# Substitutions in a nanobody against a DUF35 domain-containing protein

Target, a DUF35 domain-containing protein from Pseudomonadota: MSNDQAPKDYRESLIHLEYQYTAGSATTTFLNQVKEGRLVGQACPKCQAVYVPPRGSCPRDGIATTIEVPLTDKGCIESFTVVHIPIPGNPIVPPYVCAMVRLDKANISFLHLIQGVEIDNIRIGMRIQAVWKPKEEWTHSLENIKWFAPIDEPDIDVSTLRFQAS

Starting nanobody, numbered sequentially along the chain: QVQLQESGGGLVQPGGSLRLSCAASGSTSSINTMGWYRQVPGKERELVATISRSGRPGFADSARGRFTISRGNAKNTVYLQMNNLKPEDTAVYYCWSLGAYPGSPETWGQGTQVTVSS

Co-folded model of the target and the binder:
């Protein structure tokens, strides 16, 4: 993929290269930890926002996210959708649930599968925890987590989460 | 299970120093990262500093340059040296730890009060 989305603006190209390097390094570091079964976010030293997966910089403050913050694999469903039509490359038979997962302590969410609960019982704010593949199958990918499944904890009010997805 | 016990809080004048200690007990071999958070009443806990099992530190801007964090020889104790304290550092300081394995629970201490006199 070319990282040059604009005409040949060479100041832009230099800036683009620096941003890609930062994001690439942060992504590599994150995925190395995922290979070991750890979810390590990066926090902004100024505003404390914890990004997982990290992108190397804080979009709110425009500075590097220099603090590594390991996270548990528990969180909540911030939003979800029910997939009714097969998606090429996805072996899971519809209907199934994809959700924006907010890990505890994280200030952003990421998309992942939800299983282990009837679709009609899925709720925004439902508490969940990762179900991991066997360790011998782990690679440098969030697919090491098969899905998130409910845990026996009270639902939370997602409107109280910082940097809510909308 | 891991238990964390803080010590070293107290009252100090602006410009002064304190050293917080946190001792971990129980299943301590599972601990990977330790650190310190702080909380002012009515606000969310905020990160102060972290230290990995290998000794790599991280600091919030509010702490950088004034605080240092270190880990004891057995890796079961973490220290926060706080220098040049300011009234805005007044908070309850909580020791925190997280294990290295999927599903490892995070652990919090009971907190130790730090008050920087005005």
């Amino acid at each position: 993929m070319s990282n040059d989305q604009a005409p040949k603006d060479y100041r832009e190209s230099l800036i683009h290269l620096e941003y890609q390097y930062t994001a690439g390094s942060a992504t590599t570091t994150f995925l190395n930890q995922v290979k070991e079964g750890r979810l390590v976010g990066q926090a902004c030293p100024k505003c404390q926002a914890v990004y997982v997966p990290p992108r190397g910089s804080c979009p709110r403050d425009g500075i590097a996210t220099t603090i590594e913050v390991p996270l548990t694999d528990k969180g909540c469903i911030e939003s979800f959708t029910v997939v009714h039509i097969p998606i090429p490359g996805n072996p899971i038979v519809p209907p199934y649930v994809c959700a924006m997962v907010r890990l505890d302590k994280a200030n952003i969410s990421f998309l992942h599968l939800i299983q282990g609960v009837e679709i009609d019982n899925i709720r925004i704010g439902m508490r969940i925890q990762a179900v991991w593949k066997p360790k011998e199958e782990w690679t440098h990918s969030l697919e090491n987590i098969k899905w998130f499944a409910p845990i026996d904890e009270p639902d939370i009010d997602v409107s109280t989460l910082r940097f809510q997805a909308s | 299970q891991v238990q964390l016990q803080e010590s070293g809080g107290g009252l100090v004048q602006p410009g002064g120093s304190l050293r917080l200690s946190c001792a971990a007990s129980g299943s301590t071999s599972s601990i990977n990262t330790m650190g310190w958070y702080r909380q002012v009443p009515g606000k969310e806990r905020e990160l102060v500093a972290t230290i990995s099992r290998s000794g790599r530190p991280g600091f919030a801007d509010s702490a950088r340059g004034r605080f240092t964090i270190s880990r004891g020889n057995a890796k079961n104790t973490v220290y926060l040296q706080m220098n040049n304290l300011k009234p805005e550092d007044t908070a309850v300081y909580y020791c925190w730890s997280l294990g290295a394995y999927p599903g490892s629970p995070e652990t919090w201490g009971q907190g130790t009060q730090v008050t920087v006199s005005s």

All structures and binding changes described here were computed, not measured.

## Asn32→Ser

Entry Asn32→Ser — predicted effect: unfavorable for binding. In the starting design, which served as the template, CDR1 residue Asn32 only grazed target Arg38. The shorter serine kept no steady contact. Binder Ala100 also lost its backbone hydrogen bond to Arg38, and binder Trp96 came off target Lys105, so the cost may have arisen in CDR3.

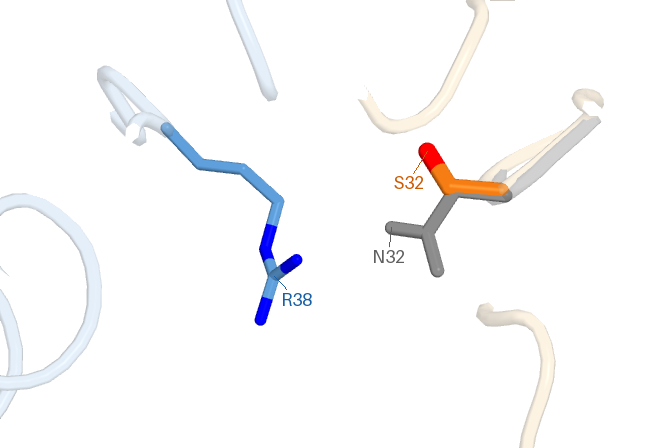
Asn32→Ser near target Arg38, with the old side chain gray, the new one orange and target residues blue. The close-ups each come from a single predicted structure, whose polar contacts are dashed; the text goes by what most predictions agree on, which may be fewer bonds.

## Ser104→His

The Ser104→His change was predicted to hurt binding badly. Ser104 in CDR3 had brushed target Thr72, whereas the histidine mutant could not be placed reliably on the target. The ring may have been too bulky beside binder Gly103, whose backbone hydrogen-bonded to target Asp73.

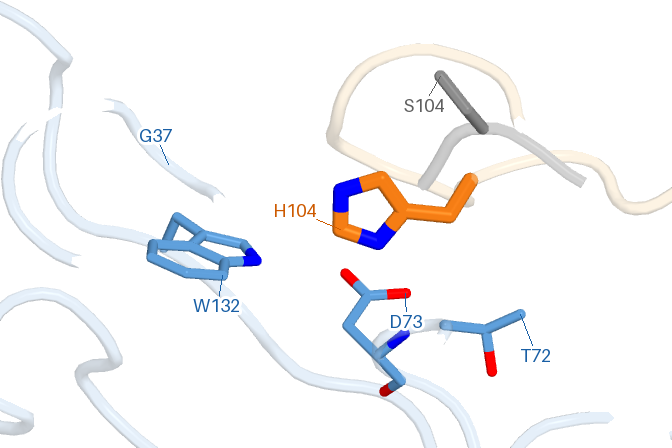
Ser104→His with target Gly37, Thr72, Asp73 and Trp132.

## Glu106→Gln

Computed for Glu106→Gln: much weaker binding to the target. Glu106 in CDR3 had rested against target Thr72 and formed a salt bridge with target Lys105. Glutamine kept the size but removed the charge, and no dependable binding mode emerged, suggesting that the ion pair helped anchor the loop.

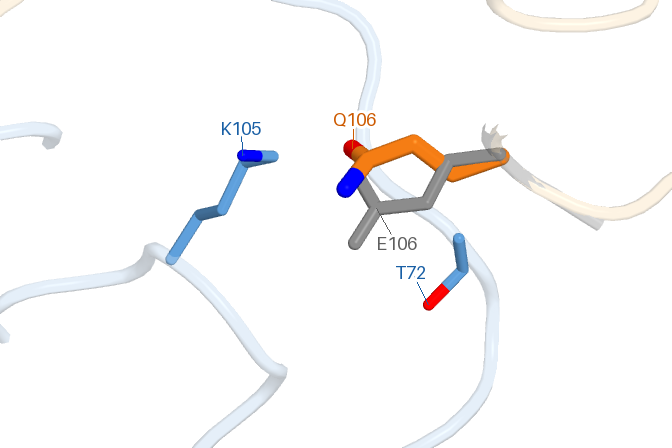
Glu106→Gln overlaid on the template's pose, with target Thr72 and Lys105.

## Leu98→Asn

Flag on Leu98→Asn: possible large affinity loss in the model. Leu98 in CDR3 had lain against target Pro70 and Leu71, a good match for a nonpolar side chain. With asparagine, the nanobody's position became uncertain. A smaller, polar amide probably covered this hydrophobic patch poorly.

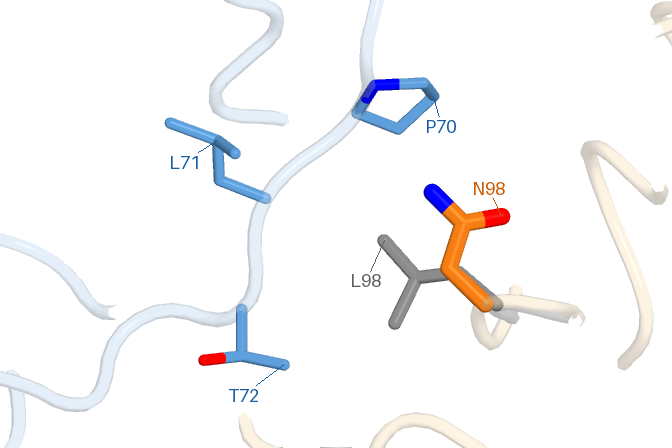
Leu98→Asn overlaid on the template's pose, with target Pro70, Leu71 and Thr72.

## Thr50→Ser, Ala100→Gly and Ser104→Arg

Entry Thr50→Ser, Ala100→Gly and Ser104→Arg — predicted effect: strongly unfavorable for binding. Thr50 in CDR2 had skimmed target Ile67 and Glu68, while in CDR3 the Ala100 backbone bonded to target Arg38 and Ser104 lay near target Thr72. The mutant had no reliable placement. Glycine may have loosened the loop, or arginine crowded it, but the effects could not be separated.

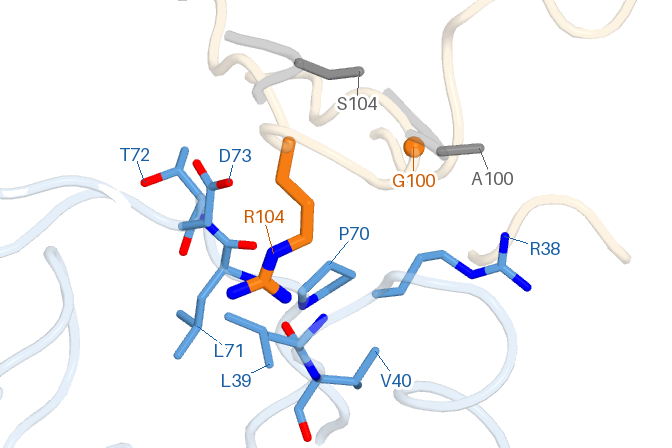
Ser104→Arg and Ala100→Gly overlaid on the template's pose, with target residues including Arg38, Thr72 and Asp73.

## Gly58→Gln, Leu98→Thr and Ser104→Asp

Together, Gly58→Gln, Leu98→Thr and Ser104→Asp were predicted to hurt binding severely. Gly58 in CDR2 had made slight contact with target Ile67, as had Ser104 with target Thr72. Both grew, while threonine offered less nonpolar surface than leucine to target Pro70 and Leu71. Any of these could have contributed to the poorly defined complex.

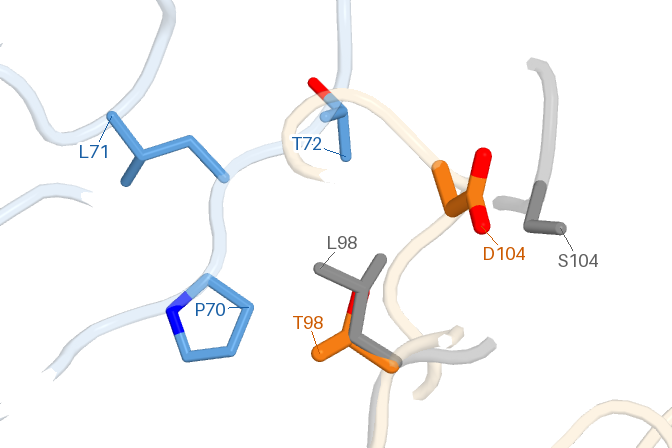
Leu98→Thr and Ser104→Asp overlaid on the template's pose, with target Pro70, Leu71 and Thr72.

## Thr50→Ser, Trp96→Ile and Leu98→Asn

Computed for Thr50→Ser, Trp96→Ile and Leu98→Asn: weaker binding to the target. Ile96 in CDR3 hardly reached target Lys105, against which tryptophan had lain, and Asn98 retained target Pro70 but not Leu71. Binder Ala100 lost its bond to target Arg38.

There were gains too: Ser50 hydrogen-bonded to the backbone of target Glu68, binder Thr33 also bonded to Glu68, and binder Asn32 settled against Arg38. These may explain why the mutant fared less badly than Leu98→Asn alone, although they apparently did not offset the lost packing.

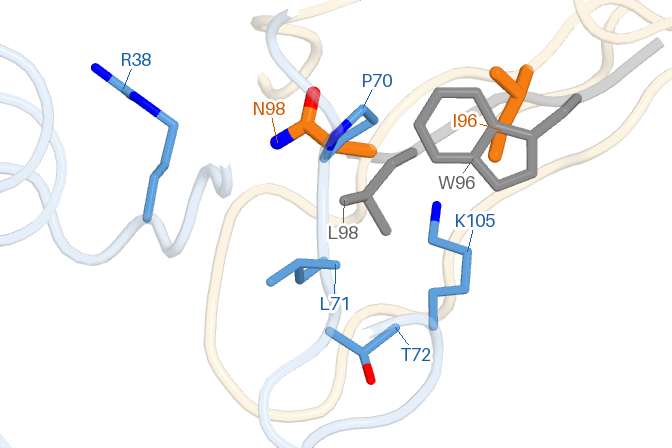
Leu98→Asn and Trp96→Ile with target Arg38, Pro70, Leu71, Thr72 and Lys105.

## Thr33→Ile, Arg56→Val and Ala100→Leu

Flag on Thr33→Ile, Arg56→Val and Ala100→Leu: possible steep drop in predicted affinity. Thr33 in CDR1 had contacted target Pro70, Arg56 in CDR2 had paired with target Glu68, and the Ala100 backbone had bonded to target Arg38. No convincing complex emerged. Valine could not form the salt bridge, and the other two substitutions added bulk, so the cause remained ambiguous.

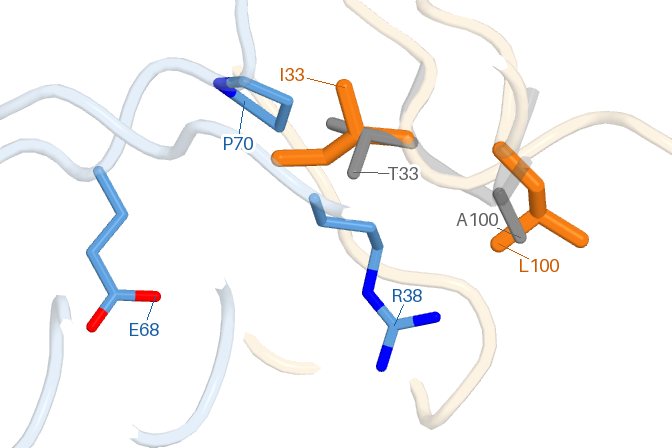
Ala100→Leu and Thr33→Ile overlaid on the template's pose, with target Arg38, Glu68 and Pro70.

## Trp96→Phe, Pro102→Val and Ser104→Arg

Entry Trp96→Phe, Pro102→Val and Ser104→Arg — predicted effect: highly unfavorable for binding. Trp96 had lain against target Lys105, and Pro102 against target Gly37, Trp132 and Trp138. This CDR3 mutant could not be positioned with confidence. A smaller aromatic at 96, the loss of proline's rigid ring and a long arginine near target Thr72 were all plausible causes.

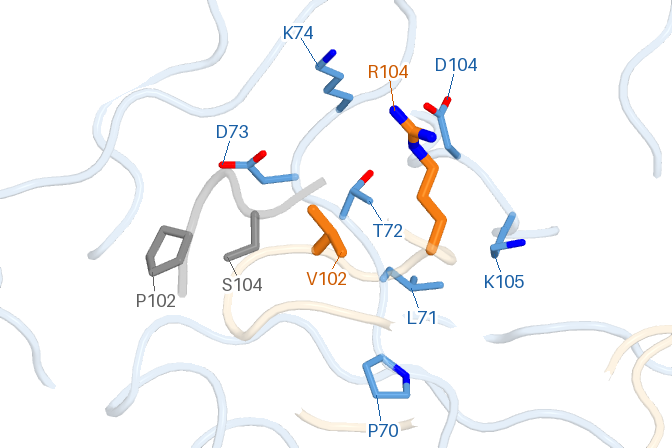
Pro102→Val and Ser104→Arg overlaid on the template's pose, with target residues including Thr72, Asp73 and Lys74.

## Asn32→Ser, Thr50→Ile and Pro105→Glu

The combination of Asn32→Ser, Thr50→Ile and Pro105→Glu was predicted to help binding. Ile50 packed against target Ile67 and Val69, a hydrophobic stretch where threonine had made only slight contact. In CDR3, Pro105 had lacked a steady partner, but glutamate formed a salt bridge with target Lys74. Binder Trp96 also gained contact with target Pro70, and binder Leu98 with target Thr72.

Ser32 again had no steady contact, and the bond from binder Ala100 to target Arg38 was again lost. Since Asn32→Ser had been unfavorable alone, the gain probably came from Ile50, Glu105 or both. This mutant became the template, carrying all three substitutions forward.

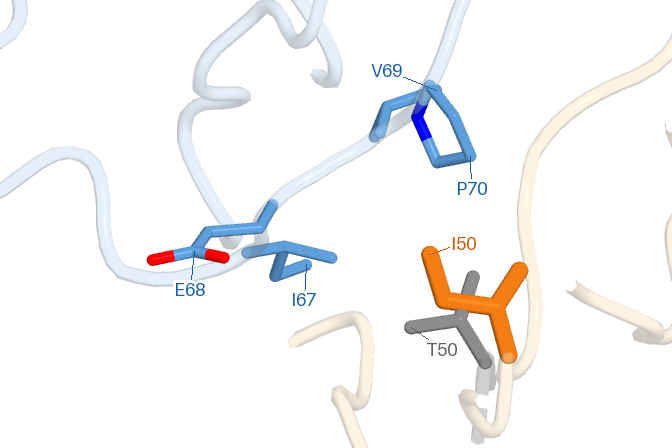
Thr50→Ile with target Ile67, Glu68, Val69 and Pro70.

## Gly58→Lys, Phe59→Tyr and Leu98→Val

Computed for Gly58→Lys, Phe59→Tyr and Leu98→Val: far weaker binding to the target. In CDR2, Gly58 had grazed target Ile67, and Phe59 both Ile67 and target Pro45. Leu98 had spanned target Pro70, Leu71 and Thr72. The mutant's placement was unreliable. Valine, though hydrophobic, may have been too short, but the CDR2 substitutions could also have been responsible.

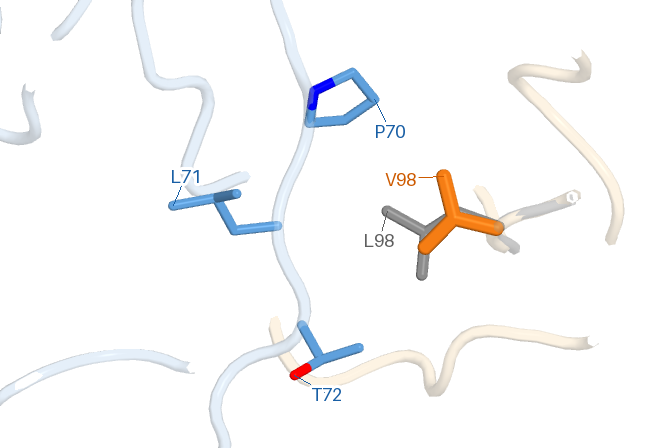
Leu98→Val overlaid on the template's pose, with target Pro70, Leu71 and Thr72.

## Pro102→Met, Gly103→Lys and Glu105→Gln

Flag on Pro102→Met, Gly103→Lys and Glu105→Gln: possible major affinity loss in the model. These CDR3 positions had supplied packing against target Trp132 and Trp138, a backbone hydrogen bond to target Asp73 and the salt bridge to target Lys74, respectively. No trustworthy complex remained. Replacing proline and glycine may have reshaped the turn, while glutamine removed the charge that had matched Lys74.

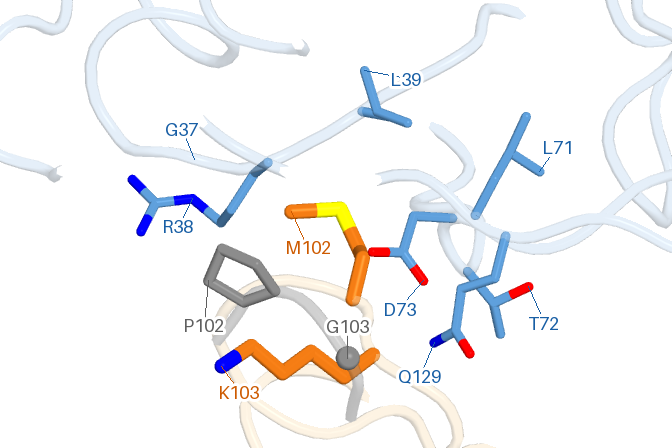
Pro102→Met and Gly103→Lys overlaid on the template's pose, with target residues including Gly37, Arg38 and Asp73.

## Ser104→Asn

Entry Ser104→Asn — predicted effect: unfavorable for binding. Serine had brushed only target Thr72, while asparagine made glancing contacts with target Gly37, Leu71, Thr72 and Asp73. Binder Pro102 left target Trp132 and Trp138, and binder Tyr101 took its place. Even a modest enlargement seemed to shift the loop, consistent with the larger penalty for histidine.

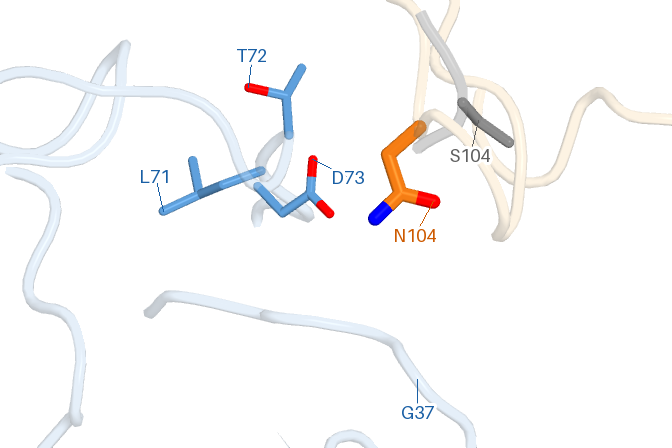
Ser104→Asn with target Gly37, Leu71, Thr72 and Asp73.

## Thr28→Ile

The Thr28→Ile change was predicted to be about neutral for binding. Neither side chain at this CDR1 position had a steady target contact, so the added hydrophobic surface found no partner. Binder Ile50 lost its packing against target Ile67 and Val69 without an evident penalty. The substitution was not carried forward.

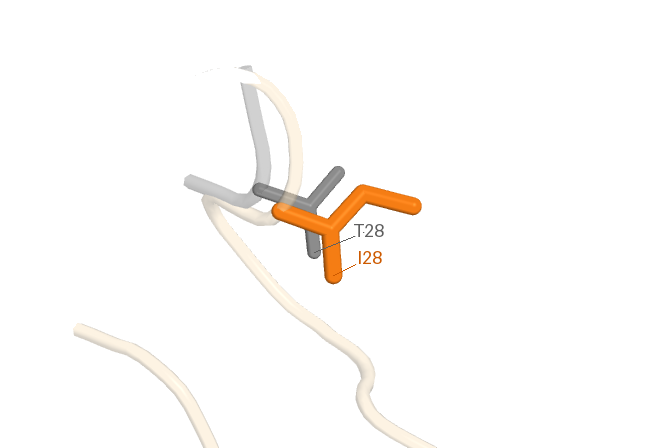
Thr28→Ile, with no target residue close enough to be drawn.

## Thr33→Ser

Computed for Thr33→Ser: tighter binding to the target. Serine kept this CDR1 position's contact with target Pro70 despite having one methyl group fewer, while binder Ile50 lost contact with target Ile67. The smaller residue may have fitted more easily, but the contacts did not explain the gain. The mutant became the template.

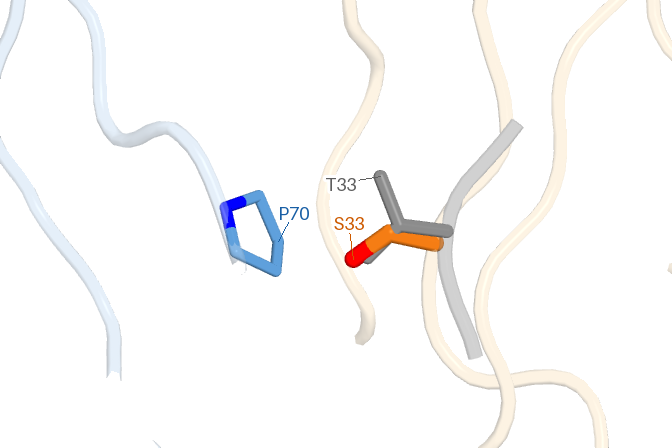
Thr33→Ser with target Pro70.

## Pro102→Gly

Flag on Pro102→Gly: possible affinity loss in the model. Proline had nestled against target Gly37, Trp132 and Trp138, whereas glycine made only a backbone-to-backbone hydrogen bond with Gly37. Binder Ala100 regained its bond to target Arg38, but binder Glu105 lost its salt bridge to target Lys74. The new hydrogen bonds apparently did not repay the lost ring packing and ion pair.

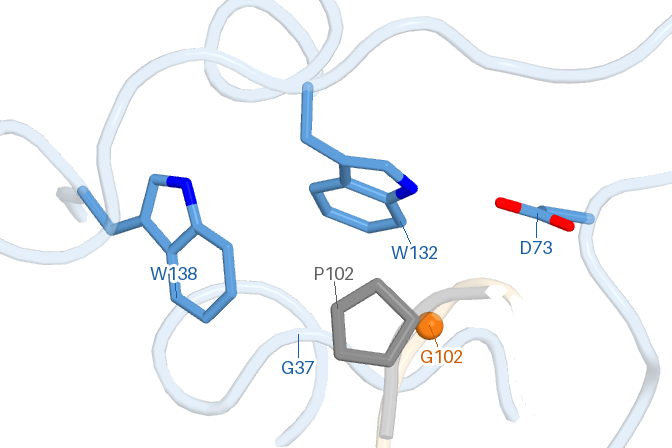
Pro102→Gly with target Gly37, Asp73, Trp132 and Trp138.

## Tyr101→His

Entry Tyr101→His — predicted effect: favorable for binding. Tyr101 in CDR3 had no steady target contact, and histidine only grazed target Gly37. Binder Glu106 gained packing against target Lys105 as binder Trp96 lost it. These small shifts did not clearly account for the improvement. The substitution was retained.

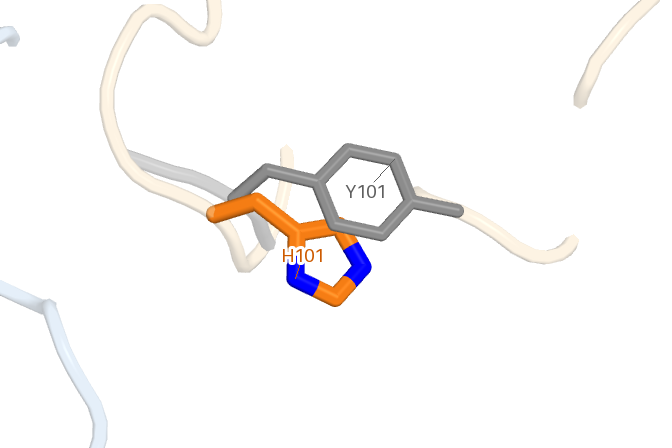
Tyr101→His, with no target residue close enough to be drawn.

## The resulting design and the target's preferences

The best design carried Asn32→Ser, Thr33→Ser, Thr50→Ile, Tyr101→His and Pro105→Glu. It had a confidently modelled interface and was predicted to bind far better than the starting nanobody.

Final sequence: QVQLQESGGGLVQPGGSLRLSCAASGSTSSISSMGWYRQVPGKERELVAIISRSGRPGFADSARGRFTISRGNAKNTVYLQMNNLKPEDTAVYYCWSLGAHPGSEETWGQGTQVTVSS

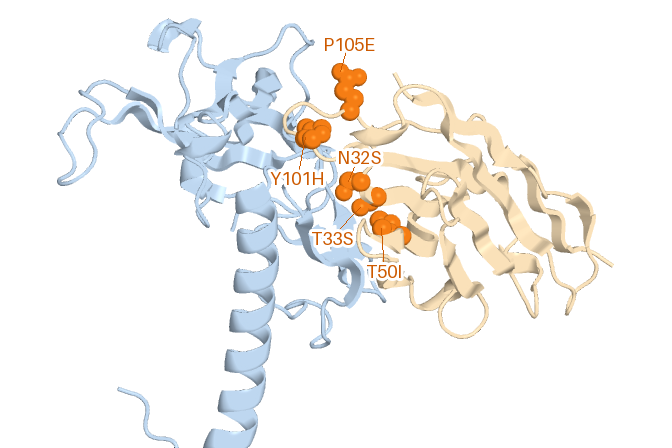
The final complex, with the target pale blue, the binder pale orange and side chains that differ from the start as orange spheres.

The predictions favored nonpolar cover over target Val69, Pro70 and Leu71, supplied by binder Ile50, Trp96 and Leu98, with a small Ser33 alongside. Every mutant replacing Leu98 fared worse, although only asparagine was tested alone. Acidic side chains suited the target's lysines: binder Glu106 paired with Lys105, and binder Glu105 with Lys74. The evidence was firmer for Glu106, whose charge was removed in isolation.

At the CDR3 tip, the predictions favored proline at 102 against target Trp132 and Trp138, a small serine at 104, and histidine over tyrosine at 101. The backbones of binder Ala100 and Gly103 bonded to target Arg38 and Asp73.

Framework residues completed the interface. Binder Tyr37 hydrogen-bonded to target Lys105, Leu47 contacted target Gln48 and Ile67, and Asp61 met target Pro45 and Lys46. These positions went untested, as did binder Arg53, which sat near the like charge of target Arg38.

The predictions argued against enlarging binder position 104, neutralizing Glu106, putting a smaller polar residue at 98, or trading the ring of Pro102 for glycine's flexibility.